Q: A methionine sits among leucine, valine and charged side chains on a helical face of the target, a G-D-S-L family lipolytic protein from Acholeplasmataceae. What does a minibinder need to fit that surface?

The target's sequence is: MKKIVFMGDSITAGFKQLNQYPNVINIGVGGYKTTELIPLVKELRLHQPEVVFLMIGINDFLCNLRYFPHGYTIPFHKTYDALVEMISVNLPRTKVYLTSILPMNGRPEGLLVKENVKTYNKEIEIINKFIKDKSKTYKATYLDLYNVVLKDGLLNEDYTIDGIHLSEQGYEVYLNFLKESTEGLFI

The starting binder's sequence is: SKMEERYKELQKVMLKIKKNIDSYSEEFLDDFTDFAQEAAFFKMAAQGEEPKYKEEAKNNLKELLKIYTKIVKKHPEFKEDYKEALKMLKEAN

Here is the predicted structure of the unmutated complex.
Amino acid sequence: MKKIVFMGDSITAGFKQLNQYPNVINIGVGGYKTTELIPLVKELRLHQPEVVFLMIGINDFLCNLRYFPHGYTIPFHKTYDALVEMISVNLPRTKVYLTSILPMNGRPEGLLVKENVKTYNKEIEIINKFIKDKSKTYKATYLDLYNVVLKDGLLNEDYTIDGIHLSEQGYEVYLNFLKESTEGLFI
Amino acid sequence: SKMEERYKELQKVMLKIKKNIDSYSEEFLDDFTDFAQEAAFFKMAAQGEEPKYKEEAKNNLKELLKIYTKIVKKHPEFKEDYKEALKMLKEAN
């Protein structure tokens, strides 16, 4: 069985269905932005993974919207490029999957109400085009989960508990997507 | 820019190690991760638009010199692999 590591934020950390696979290690950390994953590449290398899945960027985006007002970071495209380059250099034999960041759904009030979120999801689509381009740059594989979980311009309401984080059904869709998109990694 | 030229020298080291990864011990590769991490921070700061990123890039270069000097001392068998980047780091500081 191939050793697989998942890197990311709370969406990755919450992917509990991966626990059924003894060859999968989940190093997702809630609240993390792209820059905070750079120090974790050392931990990633210590696992000697054959495969890495990376999903990161929603917290970078939310920080830029001032939803998380502590964000005075370098722009996402620069930090994401630096992260993926570092992974490519330090783990040159590892198969890397770059997963799209996901759409959001609305919350009852504040910046993330539905009409705002539809606009923000269009901005996320632009970010995902950049991530897809980086997969070509670093000879990684892009995974378009965004369009799988999208319904009427929003994260499908059945797949989310709060408009950002996935429900159990959302994670089942995610796992099925991985099974269909990666030959034999998740048996 | 001067910072981009400096990053290209760091990148040459990283790409050489990547290409020849089986020639390096696990201990060296673990130590090299510290260099690669600081090089990533330097890359990000060197591309920054605000004046604070110029200062961050300078600090990254100082830290890179410290890290790289420790690696060269600990792993002298790879001295030739370090030569041009070490020279650049000394000149930049």
């Amino acid at each position: 069985m191939k050793k697989i590591v998942f890197m990311g934020d709370s969406i990755t950390a919450g992917f509990k269905q991966l626990n059924q696979y003894p060859n999968v290690i989940n190093i997702g950390v809630g609240g993390y932005k792209t820059t905070e994953l750079i120090p974790l590449v050392k931990e990633l290398r210590l696992h000697q993974p054959e495969v890495v899945f990376l999903m990161i960027g929603i917290n970078d985006f939310l920080c830029n919207l001032r939803y998380f007002p502590h964000g005075y970071t370098i722009p996402f495209h620069k930090t994401y490029d630096a992260l993926v380059e570092m992974i490519s250099v330090n783990l040159p034999r590892t198969k890397v999957y770059l997963t799209s960041i996901l759409p959001m759904n609305g919350r009852p009030e504040g910046l993330l109400v539905k009409e705002n979120v539809k606009t923000y999801n269009k901005e996320i689509e632009i970010i995902n085009k950049f991530i897809k381009d980086k997969s070509k740059t670093y000879k990684a594989t892009y995974l378009d989960l965004y369009n799988v979980v999208l319904k009427d311009g929003l994260l499908n309401e059945d797949y989310t508990i709060d408009g950002i984080h996935l429900s159990e059904q959302g994670y089942e869709v995610y796992l099925n997507f991985l099974k269909e998109s990666t030959e034999g990694l998740f048996i | 820019s001067k910072m981009e030229e400096r990053y290209k020298e760091l990148q040459k080291v990283m790409l050489k190690i990547k290409k020849n990864i089986d020639s390096y011990s696990e201990e060296f590769l673990d130590d090299f991760t510290d260099f690669a991490q600081e090089a990533a921070f330097f890359k990000m700061a060197a591309q920054g638009e605000e004046p604070k990123y110029k200062e961050e890039a300078k600090n990254n270069l100082k830290e890179l010199l410290k890290i790289y000097t420790k690696i060269v001392k600990k792993h002298p068998e790879f001295k030739e692999d370090y030569k041009e980047a070490l020279k650049m780091l000394k000149e930049a500081n």

A: Comparing variants gives some answers. All structures and effects on binding here are computed by a model, not measured. Each variant mutates the binder and is judged against the reference, the best design up to that point.

Q: What does D30Q+K43E do in the binder's second helix?

A: It gives a predicted loss. One mutation removes a negative charge and the other turns a positive charge negative. Neither the start nor the variant is placed reliably on the target, so contacts cannot explain the result, and neither mutation can be singled out.

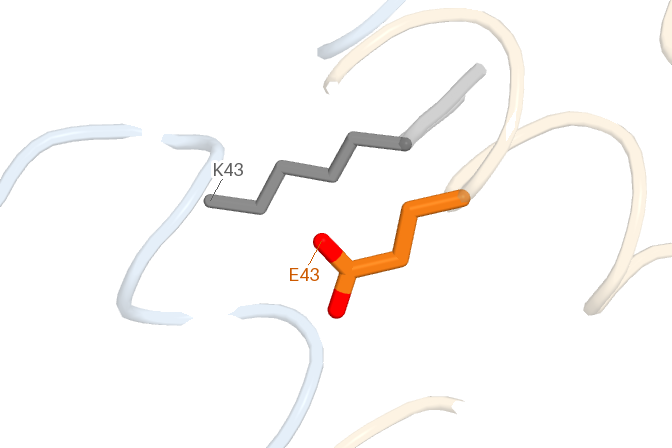
K43E is shown with the starting binder laid onto the variant's pose, the old side chain gray and the new one orange, while target residues, blue in other close-ups, are too distant to be drawn. Throughout, dashed lines are the polar contacts of just the one model drawn; the text follows the consensus of the predictions, so the two can differ.

Q: And D22W, in the first helix?

A: That is also a predicted loss. A bulky aromatic ring replaces a small acid, but the binding mode is again too uncertain to supply a reason. The start remains the reference.

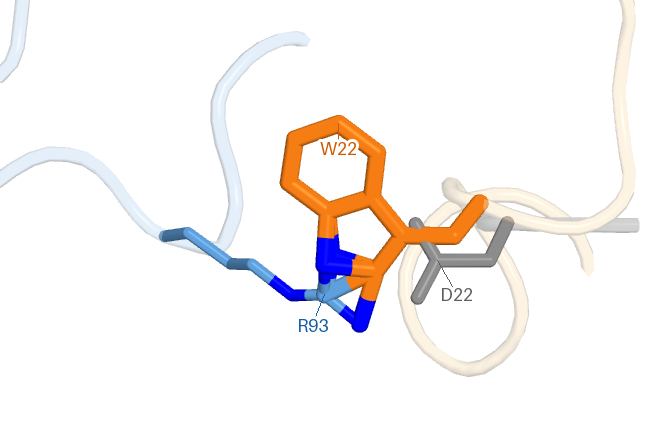
D22W is shown with the target's Arg93.

Q: How does M44I fare in the second helix?

A: It brings a large predicted gain and becomes the reference. The binder now takes a well-defined position, with its Ile44 resting against the target's Thr79 and Ala82. Isoleucine is branched near the backbone and less flexible than methionine, which may suit a close fit against these small side chains. With no dependable placement of the binder's old Met44, that remains an inference.

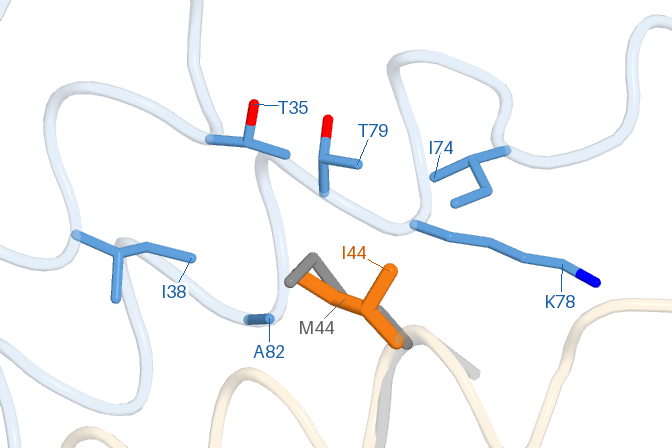
M44I is shown among the target's Thr35, Ile38, Ile74, Lys78, Thr79 and Ala82.

Q: What about F41M, about a turn earlier?

A: The predicted loss is large. In the reference, the binder's Phe41 lies against both Ile38 and Pro39 of the target, whereas methionine keeps only the contact with Ile38. Both side chains are hydrophobic, so shape probably matters: a broad, flat ring can cover a patch that a thin chain cannot. Phenylalanine stays.

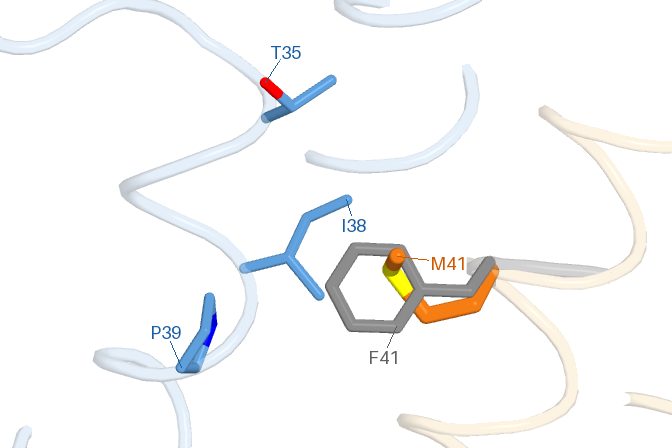
F41M is shown with the target's Thr35, Ile38 and Pro39.

Q: What happens with T33S, on the same helix?

A: The variant shows a predicted loss. The binder's Thr33 leans on the target's Lys42 and hydrogen bonds to its Asn90, while serine only grazes those two and the target's Arg45 and Met86. Elsewhere, binder Ile21 picks up target Arg93, and binder Lys18 slips off target Val89. Serine retains a hydroxyl, so threonine's methyl group may be what fills the space and orients the hydrogen bond.

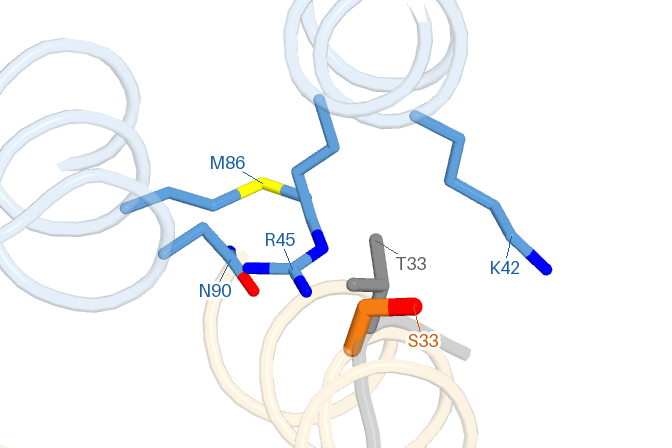
T33S is shown with the target's Lys42, Arg45, Met86 and Asn90.

Q: How does D30W+D34W compare with the reference?

A: It comes out as a large predicted loss. In the reference, these second-helix aspartates form salt bridges, binder Asp30 with target Arg45 and binder Asp34 with target Lys42. With two tryptophans, the model can no longer place the binder with confidence. Losing the paired charges and adding bulk are both plausible causes, and the share of each mutation is unknown.

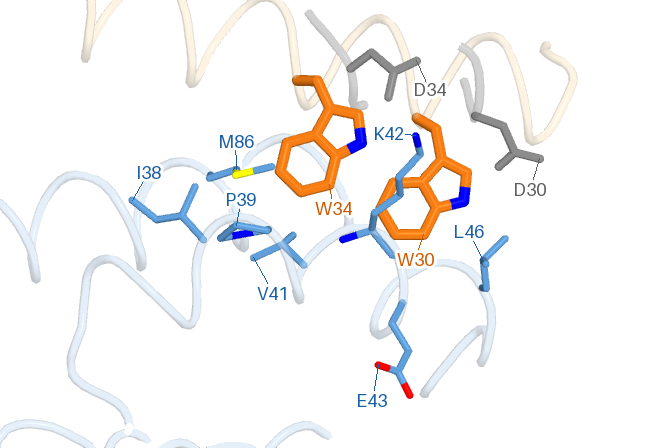
D30W+D34W is laid onto the reference's pose, with target residues including Ile38, Pro39, Lys42, Leu46 and Met86.

Q: Back on the first helix, what does K18N do?

A: A predicted loss follows. The binder's Lys18 hydrogen bonds to the target's Ser88 and lies along its Ser88, Val89 and Pro92. Asparagine bonds to the backbone of target Ser88 and Val89, but of that packing keeps only Pro92. The new hydrogen bonds apparently do not make up for the lost contact, perhaps especially with the valine.

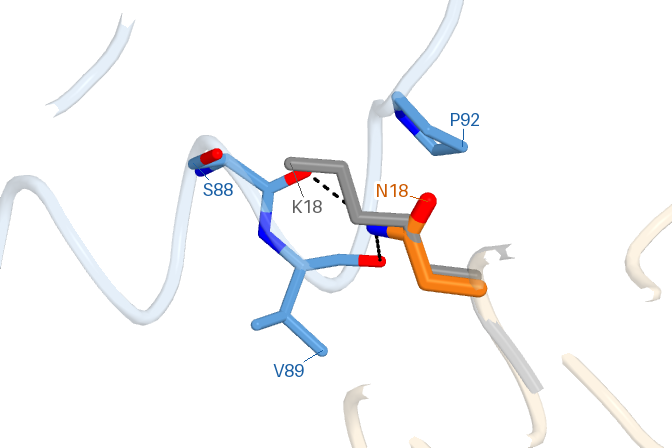
K18N is shown with the target's Ser88, Val89 and Pro92.

Q: And A36T, in the second helix?

A: This is a predicted gain, and it joins M44I in the reference. The binder's Ala36 scarcely reaches the target's Met86, the methionine of this face, or its Asn90. Threonine settles against both and hydrogen bonds to the asparagine. Its methyl and hydroxyl groups seem well matched to a spot with one nonpolar and one polar neighbor.

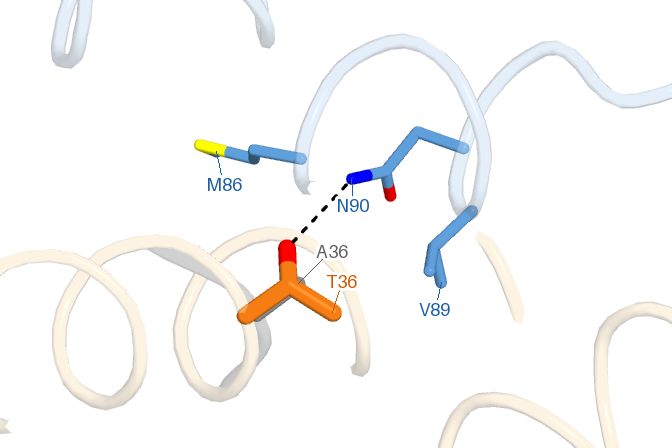
A36T is shown with the target's Met86, Val89 and Asn90.

Q: What comes of Q11K+K18S, both in the first helix?

A: Predicted binding is about unchanged, so the reference stands. At binder position 11, a hydrogen bond to the target's Glu85 becomes a salt bridge. The binder's Ser18 gives up lysine's contacts with target Ser88 and Pro92, but sits against target Val89 and bonds to its backbone.

Nearby, the binder's Asp30, Thr33 and Ile44 gain packing with the target's Lys42, Asn90 and Ile74 respectively, while binder Met14 loses it with target Val89, and binder Thr36 with target Asn90. These exchanges may roughly cancel.

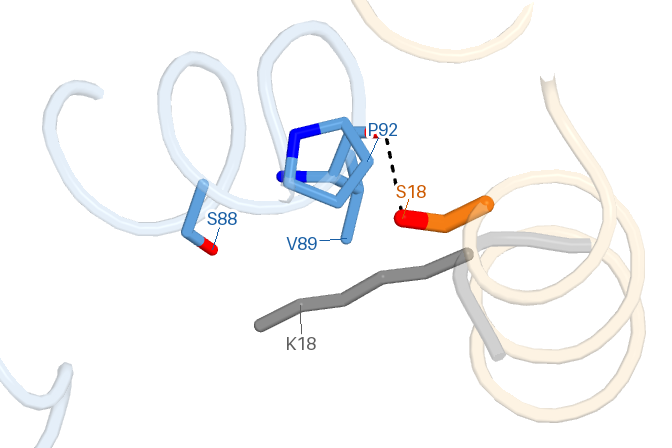
K18S, from Q11K+K18S, is shown with the target's Ser88, Val89 and Pro92.

Q: How about Y7N+L29I, in the first and second helices?

A: Together they cause a large predicted loss. The binder's Tyr7 rests on the target's Glu85 and hydrogen bonds to it, whereas the shorter asparagine makes no lasting contact. Binder Ile29 actually meets target Arg45 more fully than leucine does, and the first helix gains some packing on target Glu85 and Val89.

However, the backbone hydrogen bond between binder Gln47 and target Lys78 disappears, as does the packing of binder Thr36 against target Asn90. The missing tyrosine is a reasonable suspect, but this pair does not isolate it.

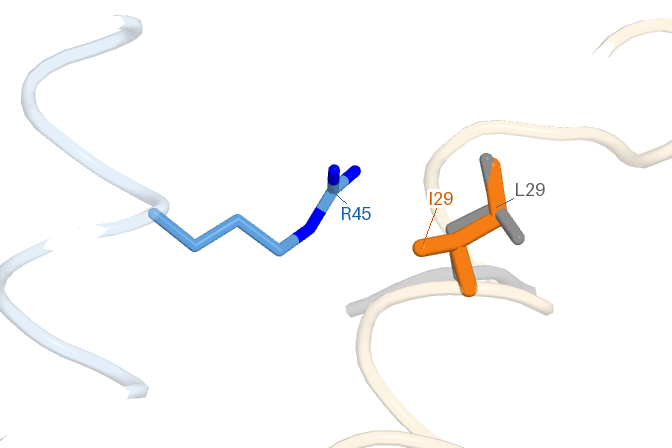
L29I, from Y7N+L29I, is shown with the target's Arg45.

Q: What does K18S do by itself?

A: The prediction stays about level, and the mutation is not kept here. The binder's Ser18 again trades lysine's wider contacts for packing and a backbone hydrogen bond at target Val89. Binder Ile21 and Thr33 move against target Asn90, while binder Thr36 loses its packing there and binder Met14 leaves target Val89. Unlike asparagine, serine stays snug against that valine, which may be why it is tolerated.

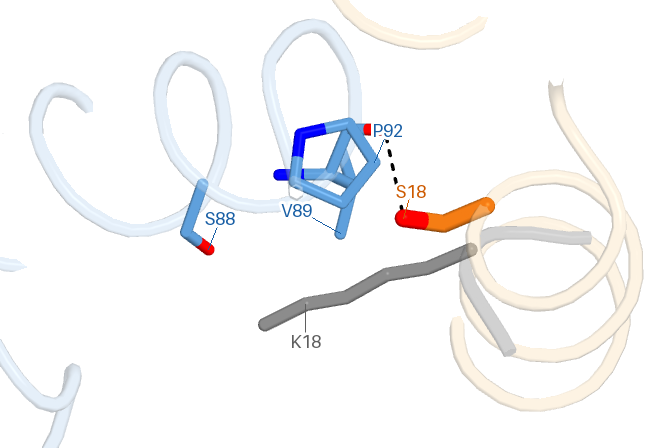
K18S alone is shown with the target's Ser88, Val89 and Pro92.

Q: What is the result of Y7E+D34E?

A: It is a predicted loss. Neither glutamate holds a steady contact, so binder position 7 loses target Glu85 and binder position 34 loses its salt bridge to target Lys42. The bond between binder Gln47 and target Lys78 goes too, although binder Thr33 and Ile44 gain some packing.

Glutamate at position 7 may be repelled by the target's acid. At position 34 the charge is preserved, suggesting that the bridge also depends on side-chain length. Either mutation could account for the loss.

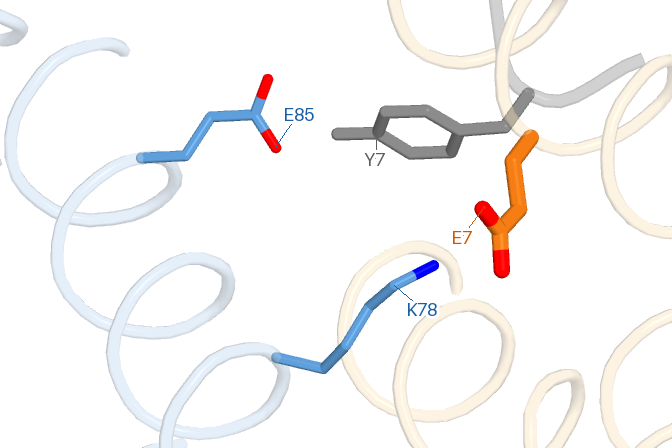
Y7E, from Y7E+D34E, is shown with the target's Lys78 and Glu85.

Q: And A45H, in the second helix?

A: It makes little predicted difference and is not carried forward. The binder's Ala45 has no stable contact, and histidine only brushes the target's Ile74, a loop residue that binder Ile44 now also meets. The position probably lies at the rim of the interface, where a larger side chain fits but adds little.

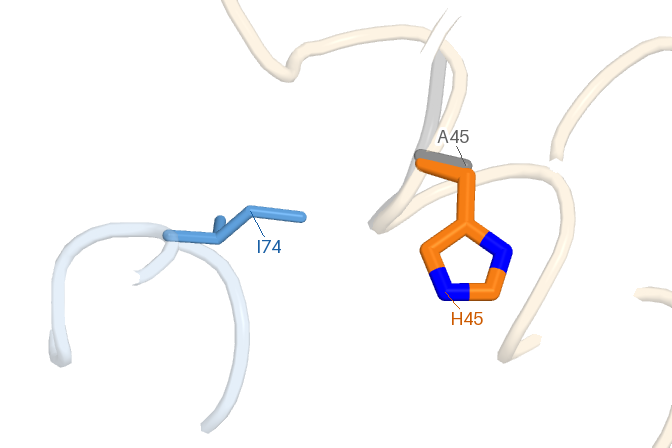
A45H is shown with the target's Ile74.

Q: How does K18S+Y68V do, with one mutation in the third helix?

A: The pair yields a predicted gain, and both mutations enter the reference. The binder's Ser18 engages target Val89 as before. Binder Ile21 and Thr33 gain packing with target Asn90 as binder Thr36 loses it, and binder Asp22 comes to lie against target Arg93.

Because K18S alone is about neutral, the gain points to Y68V, by itself or in combination with the serine. Yet neither tyrosine nor valine at binder position 68 steadily touches the target, so direct contacts do not explain it. A shift in how the binder's helices fit together is one possibility.

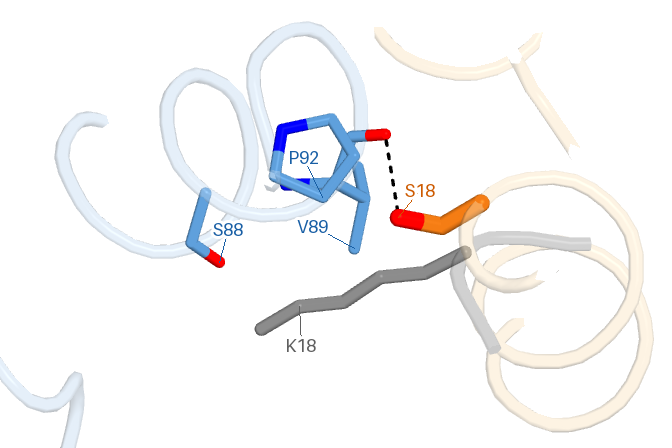
K18S, from K18S+Y68V, is shown with the target's Ser88, Val89 and Pro92.

Q: What about M14L, in the first helix?

A: Neither a gain nor a loss is predicted, so methionine stays. The binder's Met14 rests on the target's Val89, which leucine only skims. Binder Asp30 adds a salt bridge to target Lys42, possibly offsetting the looser contact.

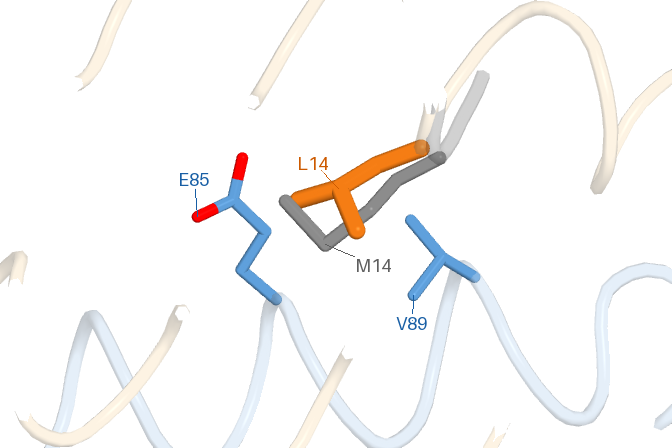
M14L is shown with the target's Glu85 and Val89.

Q: Which design ranks best overall?

A: The one carrying K18S+A36T+M44I+Y68V, which has a confidently modelled interface and a large predicted gain over the start.

Its sequence is: SKMEERYKELQKVMLKISKNIDSYSEEFLDDFTDFTQEAAFFKIAAQGEEPKYKEEAKNNLKELLKIVTKIVKKHPEFKEDYKEALKMLKEAN

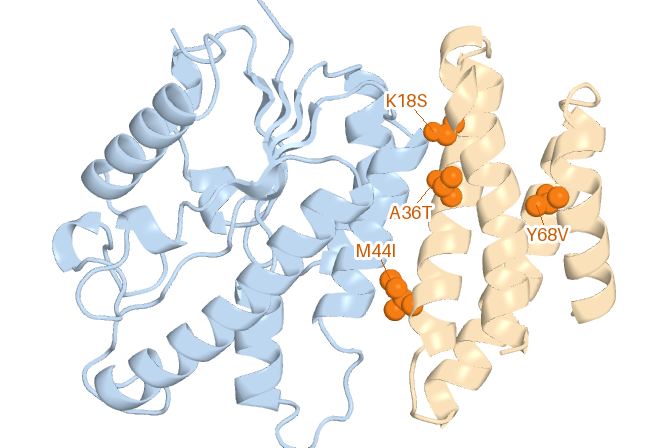
The whole complex is shown with the target pale blue, the binder pale orange and the side chains that differ from the start as orange spheres.

Q: So what does this target want from a binder?

A: The predictions favor a second helix with closely fitting nonpolar side chains: an aromatic Phe41 over the target's Ile38 and Pro39, and a branched Ile44 against its Ile74, Thr79 and Ala82. They favor threonine at binder positions 33 and 36, each combining packing with a hydrogen bond to target Asn90. Beside these, the binder's acidic Glu26, Asp30 and Asp34 pair with the target's basic Arg45 and Lys42.

On the first helix, the favored design presents Tyr7 and Gln11 to target Glu85, while lysine or serine at position 18 keeps contact with target Val89. Away from the interface, binder Val68 is favored alongside Ser18.

The predictions argue against methionine at binder position 41, serine at 33, asparagine at 18 and tryptophan at 22. From paired mutations only, they also caution against replacing the binder's Tyr7, Asp30 or Asp34, or reversing the charge of its Lys43, which in the best design bridges to the target's Asp81 and Glu85.